Substitutions in a nanobody modelled against an Amaryllidoideae mannose-specific lectin

The nanobody covers a patch of β-strands and adjoining loops near the N-terminus of its target, a mannose-specific lectin from Amaryllidoideae. This surface combines exposed aromatic and aliphatic side chains with several acidic ones. Every structure and every effect on binding described here comes from computation, not measurement.

Target sequence: DNILYSGETLSPGEFLNNGRYVFIMQEDCNLVLYDVDKPIWATNTGGLDRRCHLSMQSDGNLVVYSPRNNPIWASNTGGENGNYVCVLQKDRNVVIYGTARWATGTNIH

Starting nanobody sequence: QVQLQESGGGLVQAGGSLRLSCAASGTDLRLYAAGWYRQAPGKEREFVATIKFPDYTEYADSVKGRFTISRDNAKNTVYLQMNSLKPEDTAVYYCAVRSMTRSRKEYWGQGTQVTVSS

Predicted complex (target, then binder):
């Protein structure tokens, strides 16, 4: 379960995983990428609040919000409204993608 | 498939101690919320304690300071150390694990009886 789609959130303690890699919205409001138990990358926002949630927004911004919905951290990638995915990849990178390359065109209204 | 096996229950006098164990197979317990719940006869099941990655713990108010949850990653096992036991702690204790992905699948053990005599 390695994809967070736009409009979705990670609740406190929830994570994306891919093999040994875990990308977790921690209870202390730190957003951390682990390789097994080693922190590789973090927002370093631990202790600023408790029980934050992570939102992959439809504007392309990835944001950590406090329980009162105050922004704690953002990727600062907001732009056009669209469909975005946050992907924890097999190469250990976490990447936001938004550009469609092909579609069947079969969407319904 | 995930399987959970509790052990360590029994009869103990008030003020005594017990250590419950929950051994997991079919999953890596380290990455999931693991916890203990209890159910006394005629009552609803209630939360006792949980441990979450990386090492966050939470306790019911009724057990804070007396019970300690821990885990041993090498043995894929979660423990509940119960000290200063009281007759009101008498219950069947269940181990449960919950996926912290958005699937939120839960798995439960069969339970182990704890009886605290006065």
């Amino acid at each position: 379960d390695n994809i967070l789609y736009s409009g979705e959130t990670l609740s406190p303690g929830e994570f994306l995983n891919n093999g040994r890699y875990v990308f977790i919205m921690q209870e202390d409001c730190n957003l951390v990428l682990y390789d097994v138990d080693k922190p590789i990358w973090a927002t370093n926002t631990g202790g600023l609040d408790r029980r934050c949630h992570l939102s992959m927004q439809s504007d392309g911004n990835l944001v950590v919000y406090s329980p009162r919905n105050n922004p704690i951290w953002a990727s600062n990638t907001g732009g056009e409204n669209g469909n975005y995915v946050c992907v924890l990849q097999k190469d250990r990178n976490v990447v936001i993608y938004g550009t469609a390359r092909w579609a069947t065109g079969t969407n319904i209204h | 498939q995930v399987q959970l096996q509790e052990s360590g229950g029994g009869l103990v006098q008030a003020g005594g101690s017990l250590r419950l164990s929950c051994a997991a197979s079919g999953t890596d317990l380290r990455l999931y919320a693991a916890g203990w719940y209890r159910q006394a006869p005629g009552k609803e099941r209630e939360f006792v304690a949980t441990i979450k990655f990386p090492d966050y713990t939470e306790y019911a108010d009724s057990v804070k300071g007396r019970f300690t949850i821990s885990r041993d990653n090498a043995k894929n096992t979660v423990y509940l150390q119960m000290n200063s036991l009281k007759p009101e702690d008498t219950a069947v204790y269940y181990c449960a694990v919950r996926s912290m992905t958005r699937s939120r699948k839960e798995y439960w053990g069969q339970g182990t009886q704890v009886t605290v005599s006065s």

Residues are numbered sequentially along each chain, not by an antibody scheme. In the starting model, binder CDR3 lies along target G13, E14 and F15 and reaches D1, E8 and L10. CDR2 meets target I24, Y34 and the stretch from Q26 to D28, while CDR1 touches F15. Each variant is made from, and compared with, the best design so far, called the template. Substitutions always refer to the binder.

(1) R30A, in CDR1, ranks about level with the starting template. Binder R30 only grazes target V36, and alanine makes no stable contact, so the long, charged side chain appears to contribute little. Elsewhere, binder F53 picks up target V22 and binder P54 leaves target Q26. The template is unchanged.

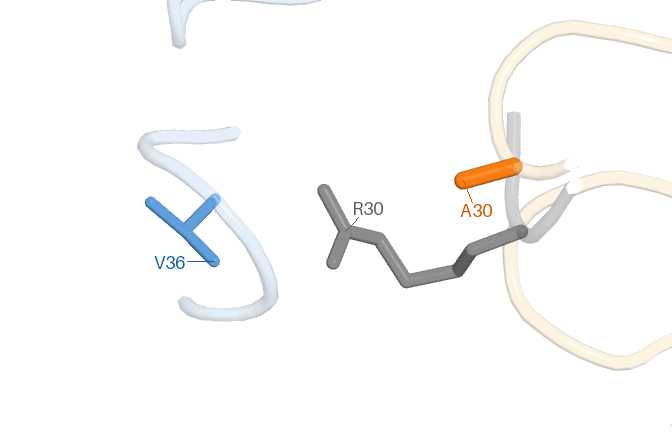
R30A near target V36, with the old side chain in gray, the new one in orange and target residues in blue, as in all close-ups. Here and below, any dashes link polar atoms that lie close in one sampled model; the text counts only contacts that most of the models share.

(2) Y56A, in CDR2, also leaves the ranking essentially unchanged. The tyrosine hydrogen-bonds to target Q26 and D28 and lies against Q26, E27 and D28, whereas alanine keeps none of this. Binder F53 and P54 shift their contacts as in variant 1. The tyrosine's interactions therefore seem dispensable, perhaps because water can satisfy such polar groups equally well. The substitution is not retained.

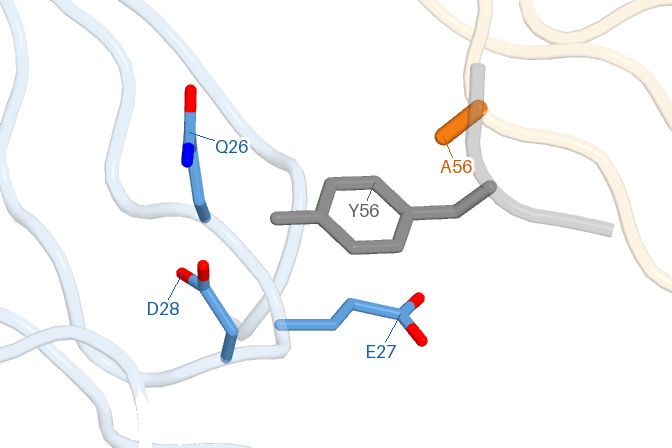
Y56A beside target Q26, E27 and D28.

(3) F53Y, in CDR2, gives no clear predicted gain or loss. The phenylalanine rests on target I24 and Y34. Tyrosine keeps Y34, exchanges I24 for F15 and V22, and hydrogen-bonds to the backbone of V36. This largely hydrophobic patch appears to accept either ring, with no net benefit from the hydroxyl. F53 stays.

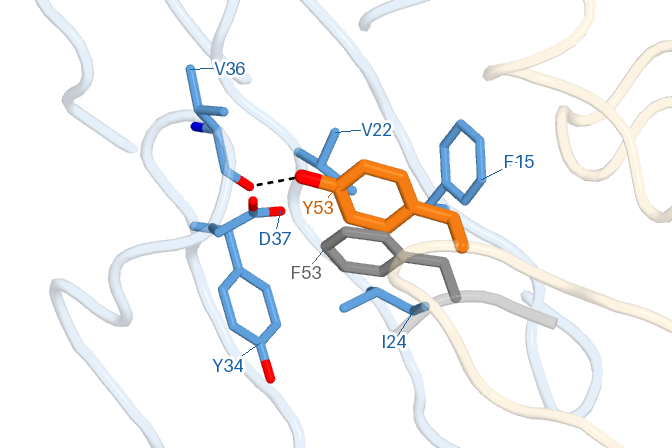
F53Y among target F15, V22, I24, Y34, V36 and D37.

(4) M100I/S103N, in CDR3, ranks lower. In the template, binder M100 lies along target G13, E14 and F15 and forms a backbone-to-backbone hydrogen bond with F15, while binder S103 brushes target D1. The variant cannot be placed reliably on the lectin, so its contacts are unknown. A β-branched isoleucine might crowd the paired backbones, but either substitution could be responsible, and neither is kept.

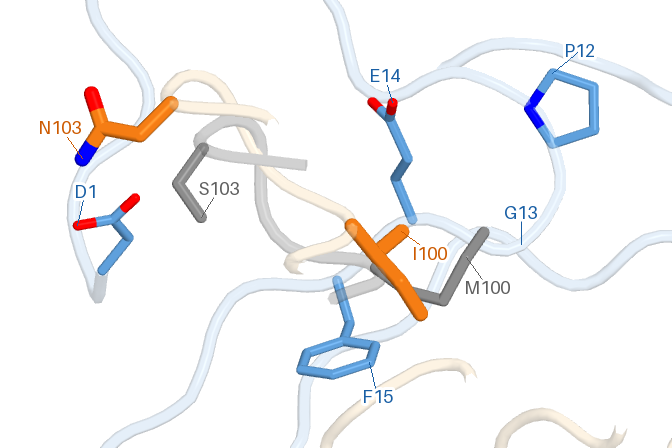
M100I/S103N with target D1, P12, G13, E14 and F15.

(5) With R30Y/K52R, the ranking holds roughly steady. Tyrosine at position 30 skims target G19 and R20 instead of V36. In CDR2, arginine preserves the salt bridge from binder K52 to target E27 and no longer sits close to the like charge of target R51. Small contact gains and losses occur elsewhere. Either basic residue seems able to serve E27, and the template remains the starting design.

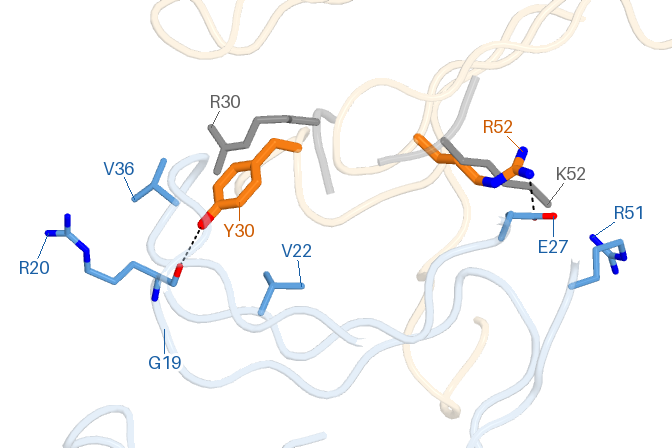
R30Y/K52R with target G19, R20, V22, E27, V36 and R51.

(6) R104K, in CDR3, is predicted to be about neutral. Lysine forms the same salt bridge to target E14 as arginine, which suggests that a positive charge on a long side chain suffices here. R104 is kept.

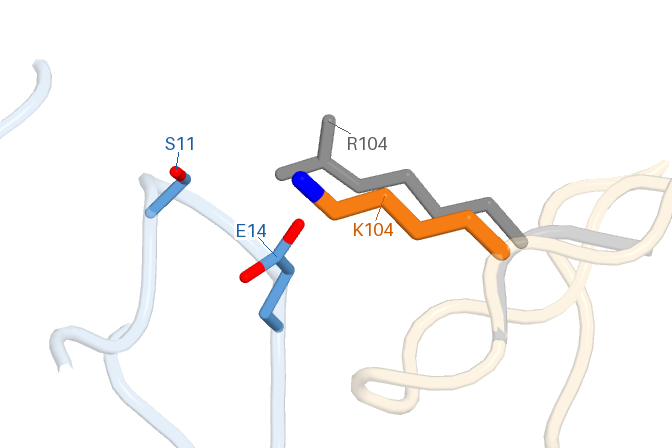
R104K beside target S11 and E14.

(7) P54N, in CDR2, yields a predicted gain and becomes the template. Proline lies against target Q26, whereas asparagine lightly touches Y34 and D37. Binder F53 adds target V22, binder Y56 loses its packing against target E27, and binder E58 comes near that same acidic residue. These contacts do not readily explain the gain. Removing proline's backbone constraint may let the loop settle differently.

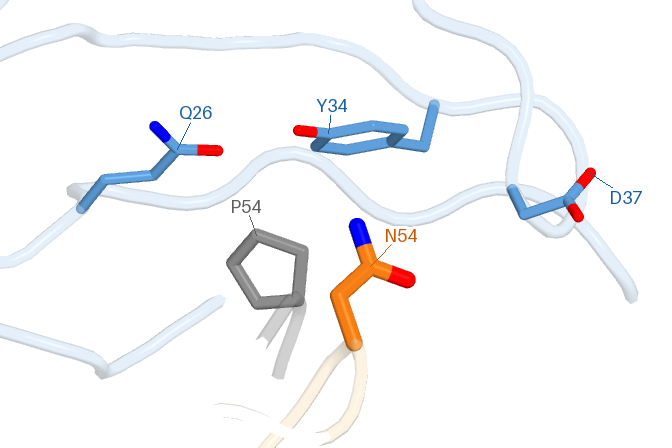
P54N with target Q26, Y34 and D37.

(8) L31T/Y56I ranks higher. In CDR1, binder L31 contacts target F15 and N17, and the smaller threonine keeps only F15. Y56, by now only marginally in touch with target E27, gives way to an isoleucine with no lasting contact. Binder M100 also loses target G13. The interface thus improves in rank while shedding contacts, for reasons the model leaves unclear. Both substitutions are carried forward, although their effects cannot be separated.

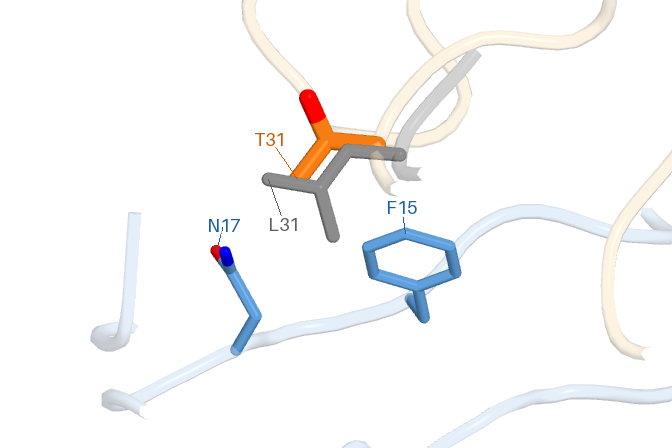
L31T beside target F15 and N17.

(9) N54T/R104M produces a large predicted loss, with no dependable binding pose. Template N54 only skirts target Y34, V36 and D37. Binder R104, however, lies against target E14, forms a salt bridge with it and hydrogen-bonds to the backbone of T9. Methionine cannot supply the charge or donate that bond, which is a plausible cause, though N54T may contribute. The template stands.

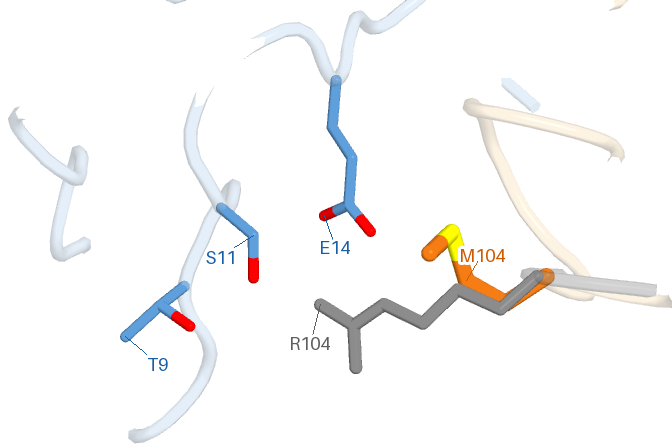
R104M with target T9, S11 and E14, the variant being overlaid on the template's pose.

(10) R102Y/S103T, in CDR3, ranks far lower and likewise has no reliable pose. In the template, binder R102 lies against target E8 and L10, forms a salt bridge with E8 and hydrogen-bonds to the T9 backbone. The backbones of both R102 and S103 bond to target D1. Tyrosine removes the charge, and threonine adds a branch beside those backbone bonds. Either could disrupt the network, and the pair is discarded.

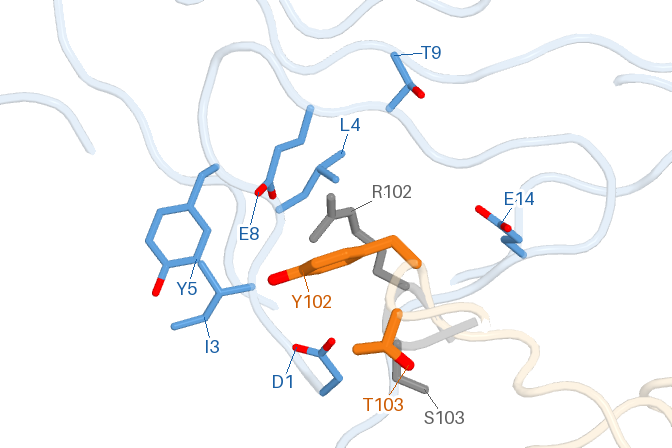
R102Y/S103T with target D1, I3, L4, Y5, E8, T9 and E14.

(11) A predicted gain follows R30T/N54L. Binder R30 only grazes target F15, and threonine has no persistent contact. Leucine at position 54 packs against target Y34 and D37, which asparagine merely approached, and binder M100 gains packing on target G13 and E14. Because earlier changes at position 30 had little effect, leucine covering the Y34 ring is the likelier source, though it is not tested alone. Both substitutions enter the template.

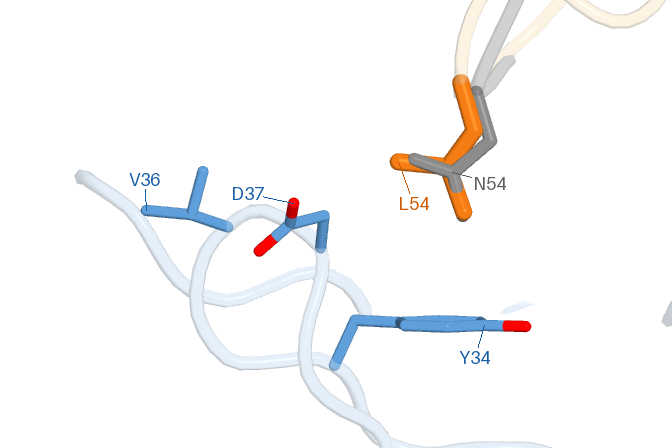
N54L with target Y34, V36 and D37.

(12) M100Q ranks higher and is carried forward. Glutamine retains methionine's backbone pairing with target F15 and its packing on that residue. It replaces packing on target G13 and E14 with a hydrogen bond to the G13 backbone, and binder F53 gains contact with F15. An unbranched side chain of similar length with a polar tip probably suits this exposed stretch of target backbone.

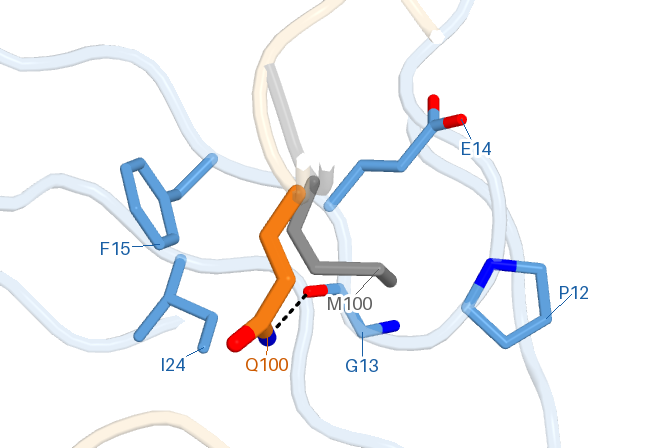
M100Q with target P12, G13, E14, F15 and I24.

(13) F53S causes a large predicted loss. Binder F53 now sits among target F15, V22, I24 and Y34, while serine keeps only a faint touch on F15. The neighbouring binder L54 also loses target D37. A small polar residue presumably leaves the hydrophobic patch uncovered, and the template keeps F53.

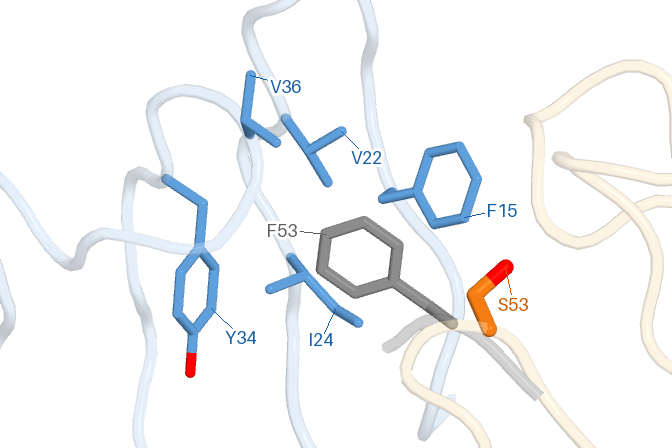
F53S among target F15, V22, I24, Y34 and V36.

(14) F53I also ranks far below the template and is not retained. Isoleucine still contacts target F15 and I24 but not V22 or Y34, so hydrophobicity alone appears insufficient. Together with the tolerance of tyrosine in variant 3, this points to a need for the breadth of an aromatic ring.

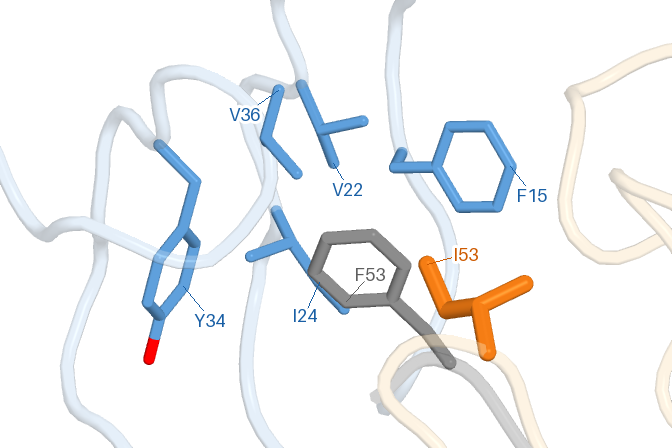
F53I among target F15, V22, I24, Y34 and V36.

(15) K52S/L54P ranks lower. Serine gives up the salt bridge to target E27, and proline keeps target Y34 but loses D37. Binder F53 loses target I24 and binder S103 loses its backbone bond to target D1, while binder E58 forms a new salt bridge with target R50. The loss is consistent with the earlier gain on replacing proline, but the missing charge could matter as much. Neither substitution is adopted.

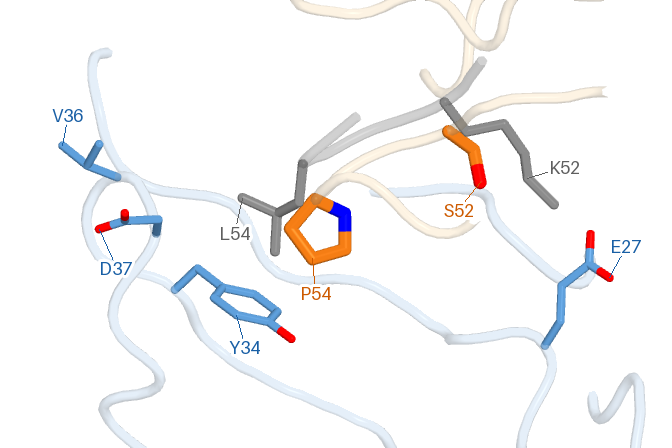
K52S/L54P with target E27, Y34, V36 and D37.

(16) For Q100R/R104S, the predicted loss is large and no pose can be assigned with confidence. The pair replaces the glutamine bonded to target G13 and F15 and the arginine engaging target T9 and E14. As in variant 9, position 104 loses its charge, and an arginine at position 100 evidently does not rescue the design. Their separate effects are unresolved, and the template is unchanged.

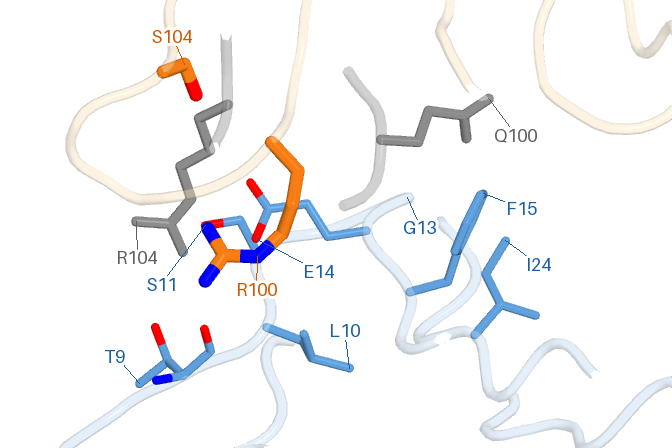
Q100R/R104S with target T9, L10, S11, G13, E14, F15 and I24, the variant being overlaid on the template's pose.

(17) Q100Y/S103R ranks far lower and is set aside. Tyrosine preserves the backbone pairing and packing with target F15 but lacks the hydrogen bond to G13. Arginine at position 103 only brushes target D1, without serine's backbone bond, and binder R104 loses its bond to target T9. The added bulk may distort CDR3, although neither substitution is isolated.

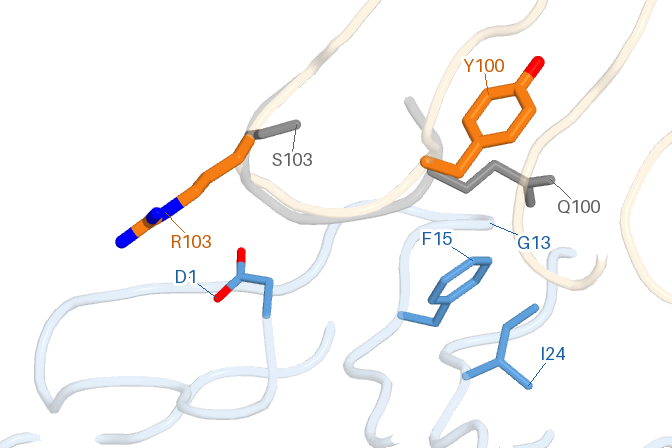
Q100Y/S103R with target D1, G13, F15 and I24.

(18) T31F gives a predicted loss. Threonine contacts only target F15, whereas phenylalanine extends to N17 and V22. At the same time, binder F53 loses target I24 and binder R104 loses its bond to target T9. The new ring may intrude on the patch F53 occupies, so that extra local contact costs fit elsewhere. T31 is retained.

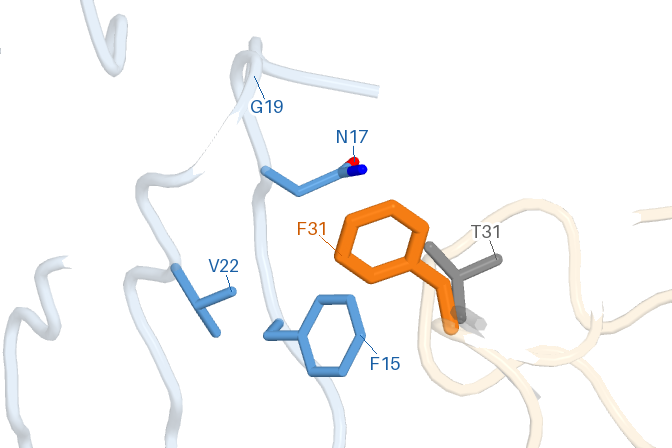
T31F with target F15, N17, G19 and V22.

The best design overall is variant 12, which carries R30T/L31T/P54L/Y56I/M100Q relative to the start. It ranks far higher than the starting nanobody, and its interface is predicted with confidence.

Final nanobody sequence: QVQLQESGGGLVQAGGSLRLSCAASGTDLTTYAAGWYRQAPGKEREFVATIKFLDITEYADSVKGRFTISRDNAKNTVYLQMNSLKPEDTAVYYCAVRSQTRSRKEYWGQGTQVTVSS

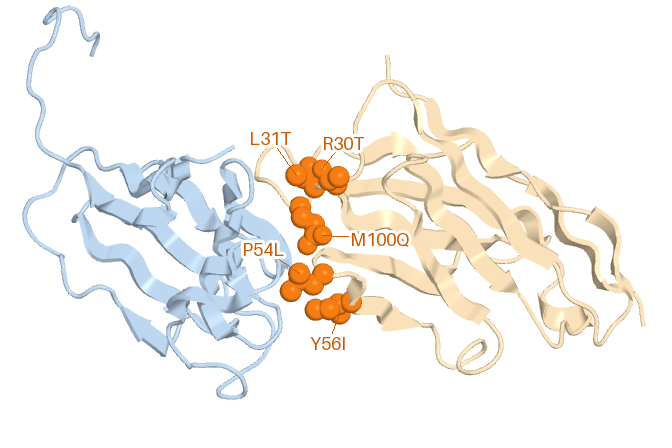
The final complex, with the target in pale blue, the binder in pale orange and side chains that differ from the start as orange spheres.

Against this lectin, the predictions favor an aromatic ring at binder position 53, covering target F15, V22, I24 and Y34. Beside it, they favor leucine at 54 against target Y34 and D37, and a compact residue such as threonine at 31 against F15. In CDR3, glutamine at 100 is preferred, pairing with the target F15 backbone and bonding to G13, while binder T101, R102 and S103 hold target D1. The best design also keeps basic residues at 52, 102 and 104, facing target E27, E8 and E14. Lysine and arginine appear interchangeable at 52 and 104, and every variant removing one of these charges ranks lower, though always alongside a second substitution. Positions 30 and 56 seem to need no target contact. The predictions disfavor a small or aliphatic residue at 53 and a bulky ring at 31. On the weaker evidence of paired substitutions, they also disfavor branched or bulkier residues at 100 and 103, and they lean against proline at 54.